# Designing a Minibinder for a Putative Pre-16S rRNA Nuclease

The target was a putative pre-16S rRNA nuclease from the Terrabacteria group.

Target sequence: MRVLALDIGEVRIGVAVSDPTGRVASPVCVLPANEVLGCAAPFRRVLSDWEPELLVCGLPRTLVGQEGPQAARIRAQAEQVAATCGLPLEFVDERLSSAEAKRILRRQGLTERSMRGKVDMVAASLFLQSWLDARHV

Starting binder sequence: MSREELLENLEIFKRMIMGGASRRRLYEKQLVVVALFMDVDDDDDEEFRKSTIKTLYRAFEKIATSKADSPEMEKPRKELDELIEKLRQ

Folding the sequences together gives this model.
């Protein structure tokens, strides 16, 4: 099953995809949030190129397990996208994926300028990979 | 520029595979390779870009599910070699 992951931000949305057997996540792109939420042509091309069967969205969790205003907004936006695309939706805890994405890219020599525009898709790939790993028997 | 960085990281990735690097270390390098590839778009060849990304992702899948010395690794190694050769041209 091919899975598409979204790291929903206010300005940009990171996109990652799994292989068809759901084993390995890879970054795909970063799109303006309004193009994803509005299902504009660039996002529709992602859907046609990859033909996912499930959306997975990162959801920041508070330390006490409650959803704050940011998580509530992300949940509503993810549900809107899933309904528009006609895809089932699952959520995954993504509290630290952006920090981990930055650390990985920085360790490998990318400057802060070079990392700009890439962190969100790498964060999406990281939490998608965690979601895939948790589903292995 | 970005092409040179991509080439360097692909060569490192190959050596990490041959050296038996952990799956976590290989996955982190895969993320870097994809990120750098996004900067090397376009010699205005969208078909090359789509084909290359497809080749990379297929290789990543095989690497994640195979041992470094298994016969299944021959194809992804060969595909990586061919990609590096194309990028040097």
């Amino acid at each position: 099953m091919r899975v598409l992951a979204l790291d929903i931000g206010e300005v940009r949305i990171g996109v990652a995809v799994s292989d068809p057997t759901g084993r390995v996540a890879s970054p795909v792109c970063v799109l303006p949030a309004n193009e994803v939420l509005g299902c504009a042509a660039p996002f529709r091309r992602v859907l046609s190129d990859w033909e996912p069967e499930l959306l997975v969205c990162g959801l920041p969790r508070t330390l006490v397990g409650q959803e704050g205003p940011q998580a509530a907004r992300i949940r509503a936006q993810a549900e809107q996208v899933a309904a528009t695309c006609g895809l089932p939706l699952e959520f995954v805890d993504e509290r630290l994926s952006s920090a981990e994405a930055k650390r990985i890219l920085r360790r490998q020599g990318l400057t802060e300028r070079s990392m700009r525009g890439k962190v969100d898709m790498v964060a999406a790939s990281l939490f998608l990979q965690s979601w895939l790993d948790a589903r292995h028997v | 520029m970005s092409r040179e960085e991509l080439l360097e990281n692909l060569e490192i990735f190959k050596r990490m595979i041959m050296g038996g690097a952990s799956r976590r270390r290989l996955y982190e390098k895969q993320l870097v390779v994809v990120a750098l590839f996004m900067d090397v778009d376009d010699d205005d060849d969208e078909e090359f870009r789509k084909s290359t990304i497809k080749t990379l992702y297929r290789a990543f899948e095989k690497i994640a599910t195979s041992k470094a010395d298994s016969p299944e690794m021959e194809k992804p190694r060969k595909e990586l070699d061919e990609l590096i050769e194309k990028l040097r041209q």

Every structure and effect on binding described here came from computation rather than experiment.

## 1. Glu28 to Leu and Leu36 to Ala

Changing Glu28 to Leu and Leu36 to Ala, both in binder helix 2, was predicted to hurt binding severely. Glu28 had packed against target Ile104 and formed a salt bridge with Arg107, despite lying near the like-charged Glu100. Leu36 had only grazed target Leu110. The mutant could not be placed on the target reliably, so neither mutation could be singled out. The starting design remained the baseline.

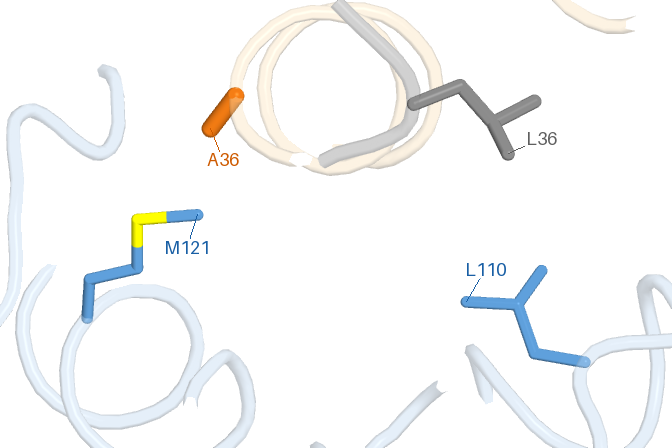
Leu36 to Ala near target Leu110 and Met121, with the mutant laid onto the earlier pose and the old side chain in gray, the new one in orange and target residues in blue. Throughout, dashed lines are the polar contacts of just the one model drawn; a bond that most other predictions lack is treated as absent in the text.

## 2. Lys29 to Tyr

The Lys29 to Tyr mutant lost predicted affinity. In helix 2, the lysine had hydrogen bonded to target Gln108, whereas the tyrosine merely packed against it. Binder Gln30 gained a hydrogen bond to target Ser26, but binder Tyr27 lost one to the backbone of target Ala25. A flexible donor probably suited the Gln108 amide better than a ring did, and Lys29 was retained.

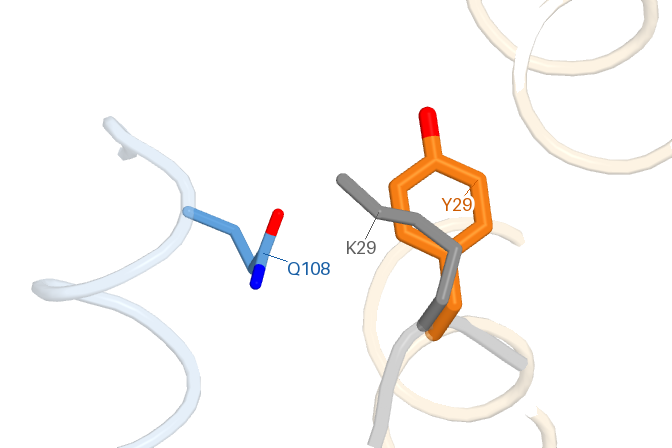
Lys29 to Tyr beside target Gln108.

## 3. Lys29 to Trp

The Lys29 to Trp mutant was expected to show far weaker binding than the baseline. No trustworthy pose emerged to reveal what replaced the hydrogen bond to target Gln108. Taken with the tyrosine result, this suggested that bulky, rigid rings fitted poorly here. The mutation was discarded.

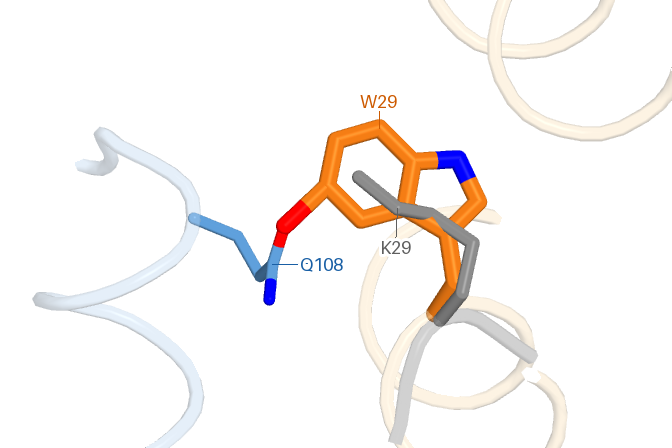
Lys29 to Trp, shown with target Gln108.

## 4. Ala35 to Gly and Ile53 to Val

When Ala35 to Gly in helix 2 and Ile53 to Val in helix 3 were engineered together, the binder became a looser partner in the model. Ala35 had lightly touched target Leu105, Lys118 and Met121, and glycine no longer reached Leu105. Val53 still packed on target Trp50, and binder Val32 gained packing on target Leu110. Both mutations removed nonpolar surface, and glycine tends to destabilize helices, so either could have been responsible. Neither was kept.

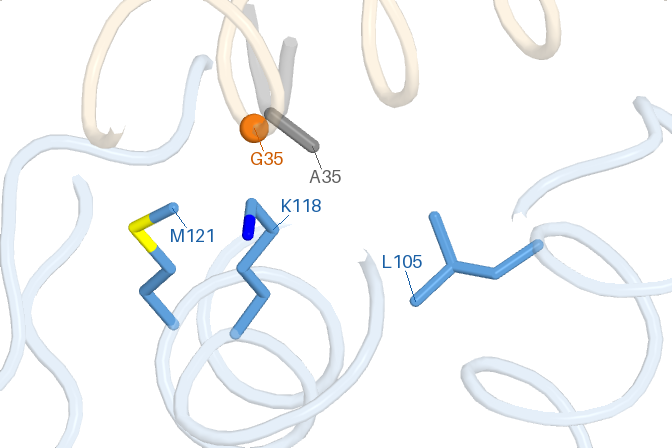
Ala35 to Gly near target Leu105, Lys118 and Met121.

## 5. Glu28 to Asp

For Glu28 to Asp, the computed effect on binding was essentially null. The shorter acid still packed on target Ile104, giving up both the salt bridge to Arg107 and the unfavorable approach to Glu100. Binder Arg23 gained a salt bridge to target Asp133, while binder Tyr57 lost its contacts with target Ser26 and Pro27. These gains and losses may have cancelled, and the Arg107 bridge appeared dispensable. The baseline was unchanged.

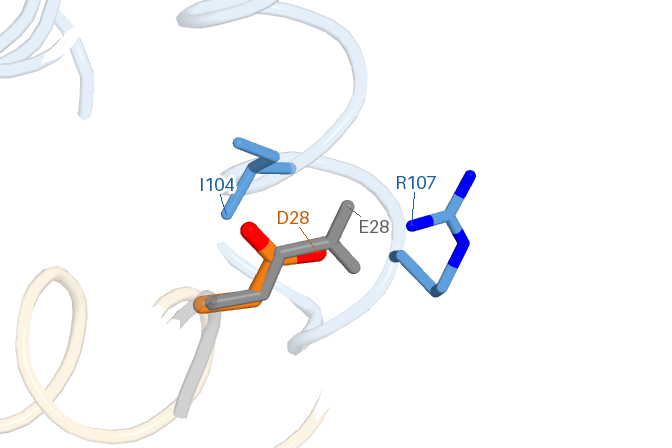
Glu28 to Asp with target Ile104 and Arg107.

## 6. Arg24 to Asp and Met38 to Tyr

Engineered into helix 2 of the baseline, Arg24 to Asp and Met38 to Tyr preserved predicted binding. Arg24 had paired with target Glu100 while lying near the like-charged Arg103, but aspartate made no lasting contact. Tyr38 kept methionine's packing on target Met121 and also reached Cys29. The pose shifted as well, making the individual effects hard to separate. Neither mutation was carried forward.

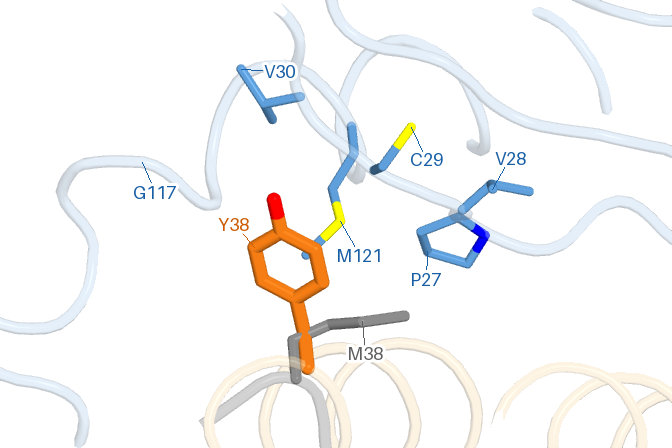
Met38 to Tyr among target Pro27, Val28, Cys29, Val30 and Met121.

## 7. Arg24 to Lys and Glu61 to Pro

The change of Arg24 to Lys and Glu61 to Pro was predicted to be neutral for binding. Although still positive, Lys24 did not maintain the salt bridge to target Glu100. In helix 3, Glu61 had rested against target Asp19, acid beside acid, whereas proline packed on Asp19 and Val24 without that repulsion. Any relief may have been offset by the lost bridge or by proline's poor fit to a helix. The baseline stood.

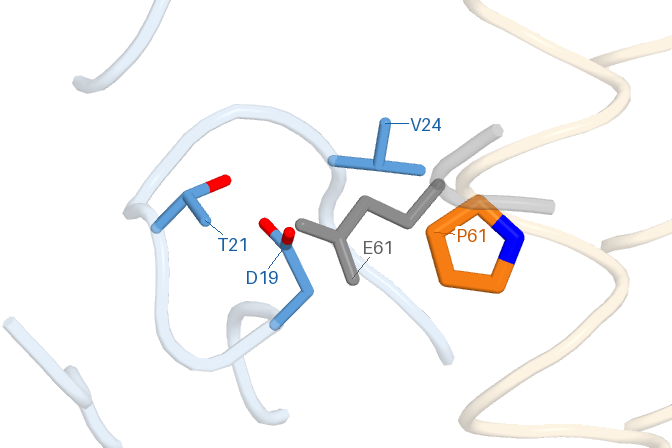
Glu61 to Pro near target Asp19, Thr21 and Val24.

## 8. Ala35 to Tyr and Lys50 to Asn

The mutant combining Ala35 to Tyr with Lys50 to Asn kept its predicted affinity. Reaching much farther than alanine, Tyr35 packed on target Leu105, Leu110, Met115 and Lys118 and hydrogen bonded to the backbone of Ser114 and Met115. In helix 3, Asn50 brushed target Asp49, where lysine had made no persistent contact, and binder Ile53 lost its packing on target Trp50. Position 35 apparently had room for a ring, but the added contacts brought no net gain, and the pair was set aside.

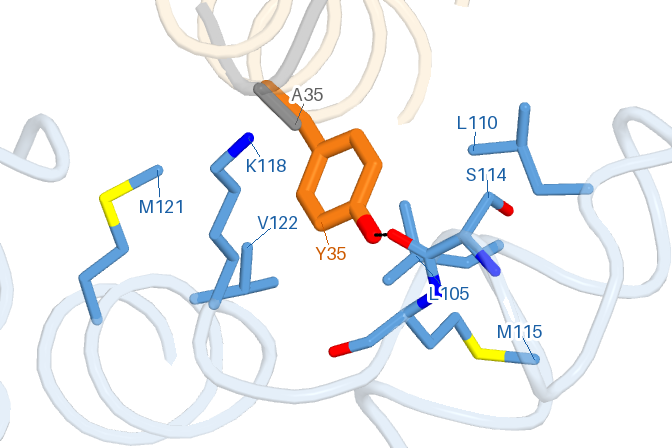
Ala35 to Tyr among target Leu105, Leu110, Ser114, Met115 and Lys118.

## 9. Lys29 to Arg and Lys50 to Arg

With Lys29 to Arg and Lys50 to Arg, the binder was expected to show binding on par with the baseline. Arg29 retained the hydrogen bond to target Gln108 and added packing against it, while Arg50 formed a new salt bridge with target Asp49. Unlike the aromatic residues tried at position 29, arginine remained a long, flexible, charged donor, which probably explained its tolerance. Both lysines stayed.

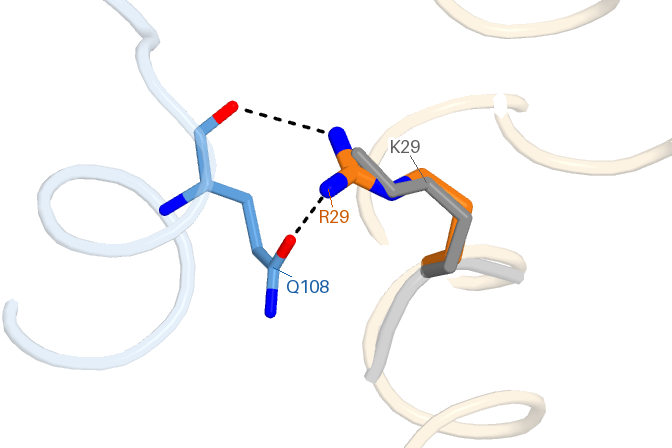
Lys29 to Arg beside target Gln108.

## 10. Tyr57 to Phe and Ala64 to Val

When Tyr57 to Phe and Ala64 to Val were introduced into helix 3, the modelled complex was about as tight as before. Tyr57 had packed on target Ser26 and Trp50 and hydrogen bonded to the backbone of Pro27. Phenylalanine lost that bond but spread its packing to target Val17, Ser18, Asp19, Val24 and Ala25, perhaps in compensation. Val64 rested on target Val24 as alanine had. Neither mutation was adopted.

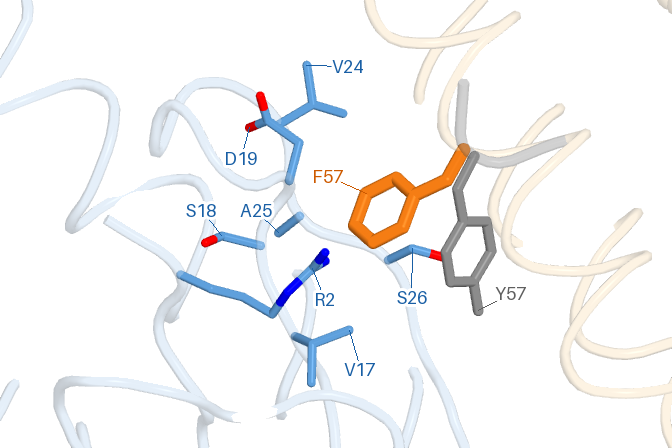
Tyr57 to Phe against target Val17, Ser18, Asp19, Val24, Ala25 and Ser26.

## 11. Asp39 to Glu

Asp39 to Glu, in helix 2, had no appreciable effect on computed binding. The longer acid kept the salt bridge to target Lys118 and added packing against it, while binder Ile53 lost contact with target Trp50. The charge pair seemed to accommodate either length, and Asp39 remained.

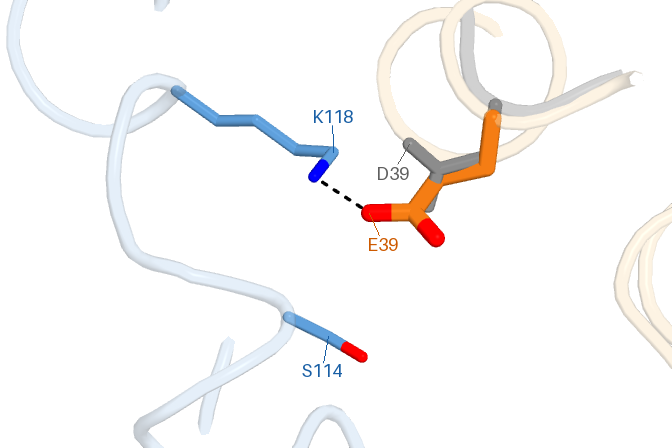
Asp39 to Glu near target Ser114 and Lys118.

## 12. Val34 to Leu

Engineered into helix 2, the Val34 to Leu mutation tightened predicted binding. Both residues packed on target Pro27, and binder Ile53 lost its packing on target Trp50, so the contacts alone did not explain the gain. Leucine may have covered the proline ring better, and it generally favors a helix more than β-branched valine does. This mutant became the baseline.

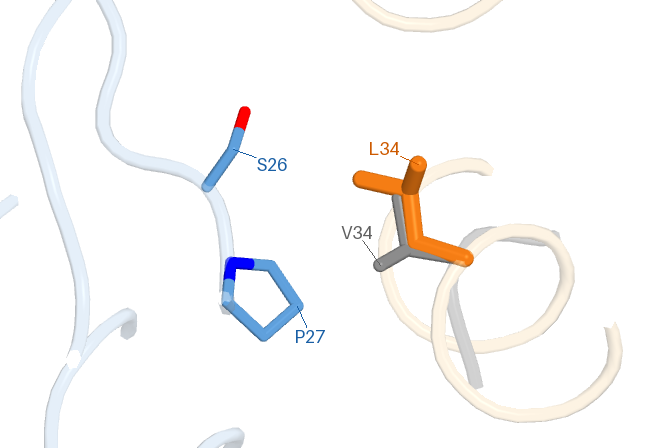
Val34 to Leu beside target Ser26 and Pro27.

## 13. Val32 to Tyr

The Val32 to Tyr change in helix 2 was predicted to hurt binding. Valine had packed on target Gln108. Tyrosine did too, adding a hydrogen bond to that residue's backbone and packing on target Leu110, but binder Leu36 lost its own contact with Leu110. The large ring may have crowded out its neighbor. Val32 was kept.

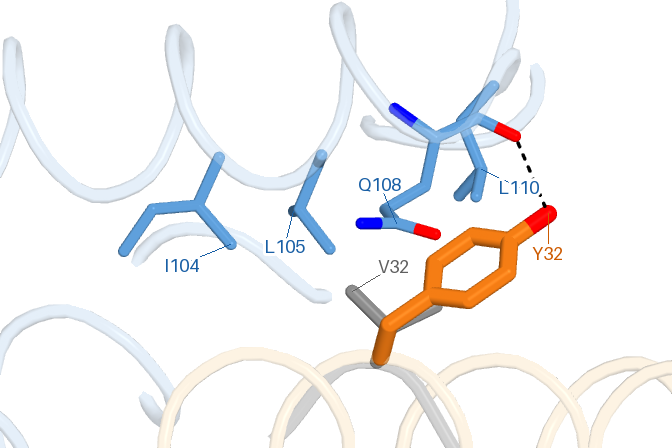
Val32 to Tyr among target Ile104, Leu105, Gln108 and Leu110.

## 14. Leu34 to Met and Phe60 to Leu

The mutant carrying Leu34 to Met and Phe60 to Leu gained predicted affinity. Met34 continued to pack on target Pro27. In helix 3, Leu60 settled against target Val24, whereas phenylalanine had made no stable contact. Binder Gln30 gained packing on target Ser26 and a hydrogen bond to the Ala25 backbone, while binder Tyr27 and Tyr57 lost their bonds to the target backbone at Ala25 and Pro27, respectively. Better nonpolar fit was a plausible cause, although neither mutation was tested alone. Both entered the baseline.

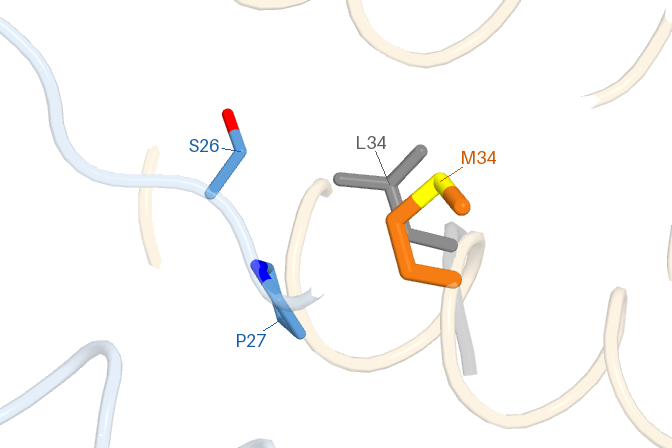
Leu34 to Met beside target Ser26 and Pro27.

## 15. Val32 to Ile

The Val32 to Ile mutant was expected to bind about as well as the baseline. Isoleucine extended the packing from target Gln108 to Ile104 and Leu105. Compared with tyrosine, this compact aliphatic residue seemed easier to accommodate, but it offered no clear advantage over valine and was not retained.

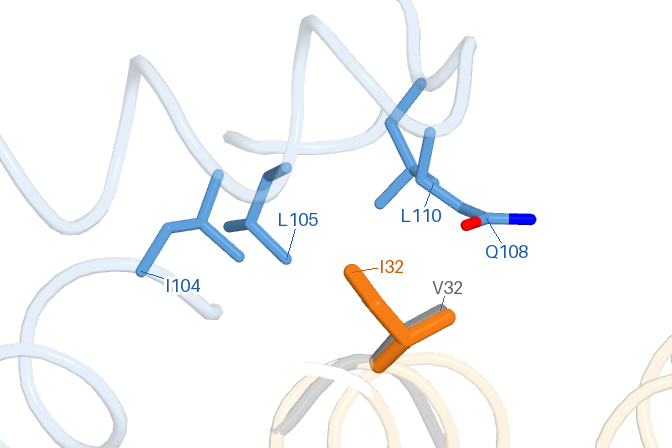
Val32 to Ile among target Ile104, Leu105, Gln108 and Leu110.

## 16. Arg23 to Phe

When Arg23 to Phe was engineered into helix 2, the binder became a tighter partner in the model. The arginine had hydrogen bonded to the backbone of the target's own Arg23. Phenylalanine instead packed on target Val24 and Gln129, while binder Tyr27 gained packing on target Ala25 and binder Thr65 on target Arg23. Burying nonpolar surface was probably worth more here than the lost hydrogen bond. The mutant became the baseline.

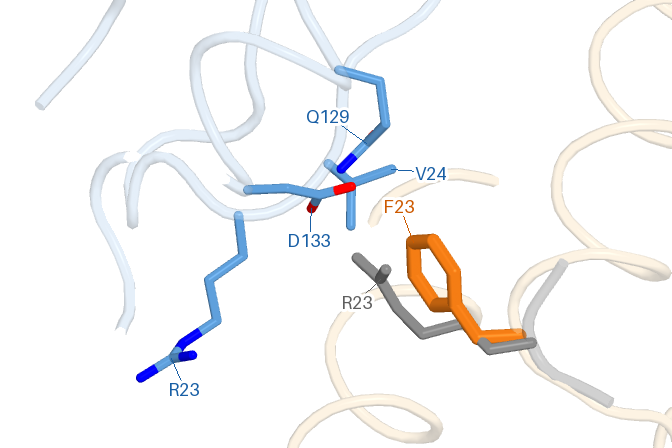
Arg23 to Phe among target Arg23, Val24, Gln129 and Asp133.

## 17. Tyr27 to Phe and Glu82 to Ser

For Tyr27 to Phe with Glu82 to Ser, the computed effect on binding was negligible. In helix 2, Phe27 gave up tyrosine's hydrogen bonds to target Ser125 but kept its packing on Ala25 and Gln129 and added packing on Ser125 and Leu126. Position 82, in helix 4, had no sustained target contact in either form. The ring therefore seemed able to serve without its hydroxyl. The baseline was retained.

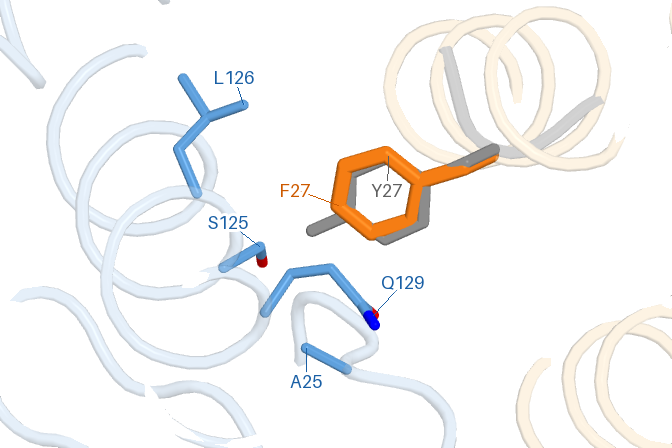
Tyr27 to Phe against target Ala25, Ser125, Leu126 and Gln129.

## The resulting design

The best design was mutant 16, which differed from the start by Arg23 to Phe, Val34 to Met and Phe60 to Leu. Its interface was modelled with confidence, and its predicted binding was far stronger than that of the starting binder.

Final binder sequence: MSREELLENLEIFKRMIMGGASFRRLYEKQLVVMALFMDVDDDDDEEFRKSTIKTLYRALEKIATSKADSPEMEKPRKELDELIEKLRQ

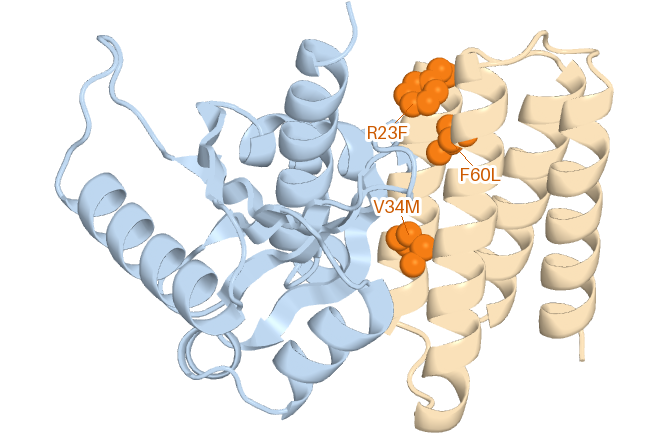
The final complex, with the target in pale blue, the binder in pale orange and the side chains that differ from the start as orange spheres.

## What the predictions favored

The predictions favored nonpolar coverage of the target from Val24 to Pro27. This meant phenylalanine at binder position 23, leucine or methionine at 34, and leucine at 60, the last tested only together with Met34. Aromatic residues at binder positions 27 and 57 packed toward target Gln129 and Trp50, and their hydroxyls appeared optional. Binder Leu31, which was never varied, lay against target Pro27, Ile104, Val122 and Leu126, while binder Met38 covered target Met121.

Near target Gln108, the models preferred lysine or arginine at binder position 29 and valine or isoleucine at 32. Either acid at binder position 39 paired with target Lys118, but added salt bridges elsewhere brought no clear gain.

The mutations to avoid were tyrosine or tryptophan at binder position 29, tyrosine at 32, and the combinations of Leu28 with Ala36 and Gly35 with Val53. Extra contacts alone did not guarantee stronger predicted binding, and the gains came with nonpolar residues placed around target Val24 and Pro27.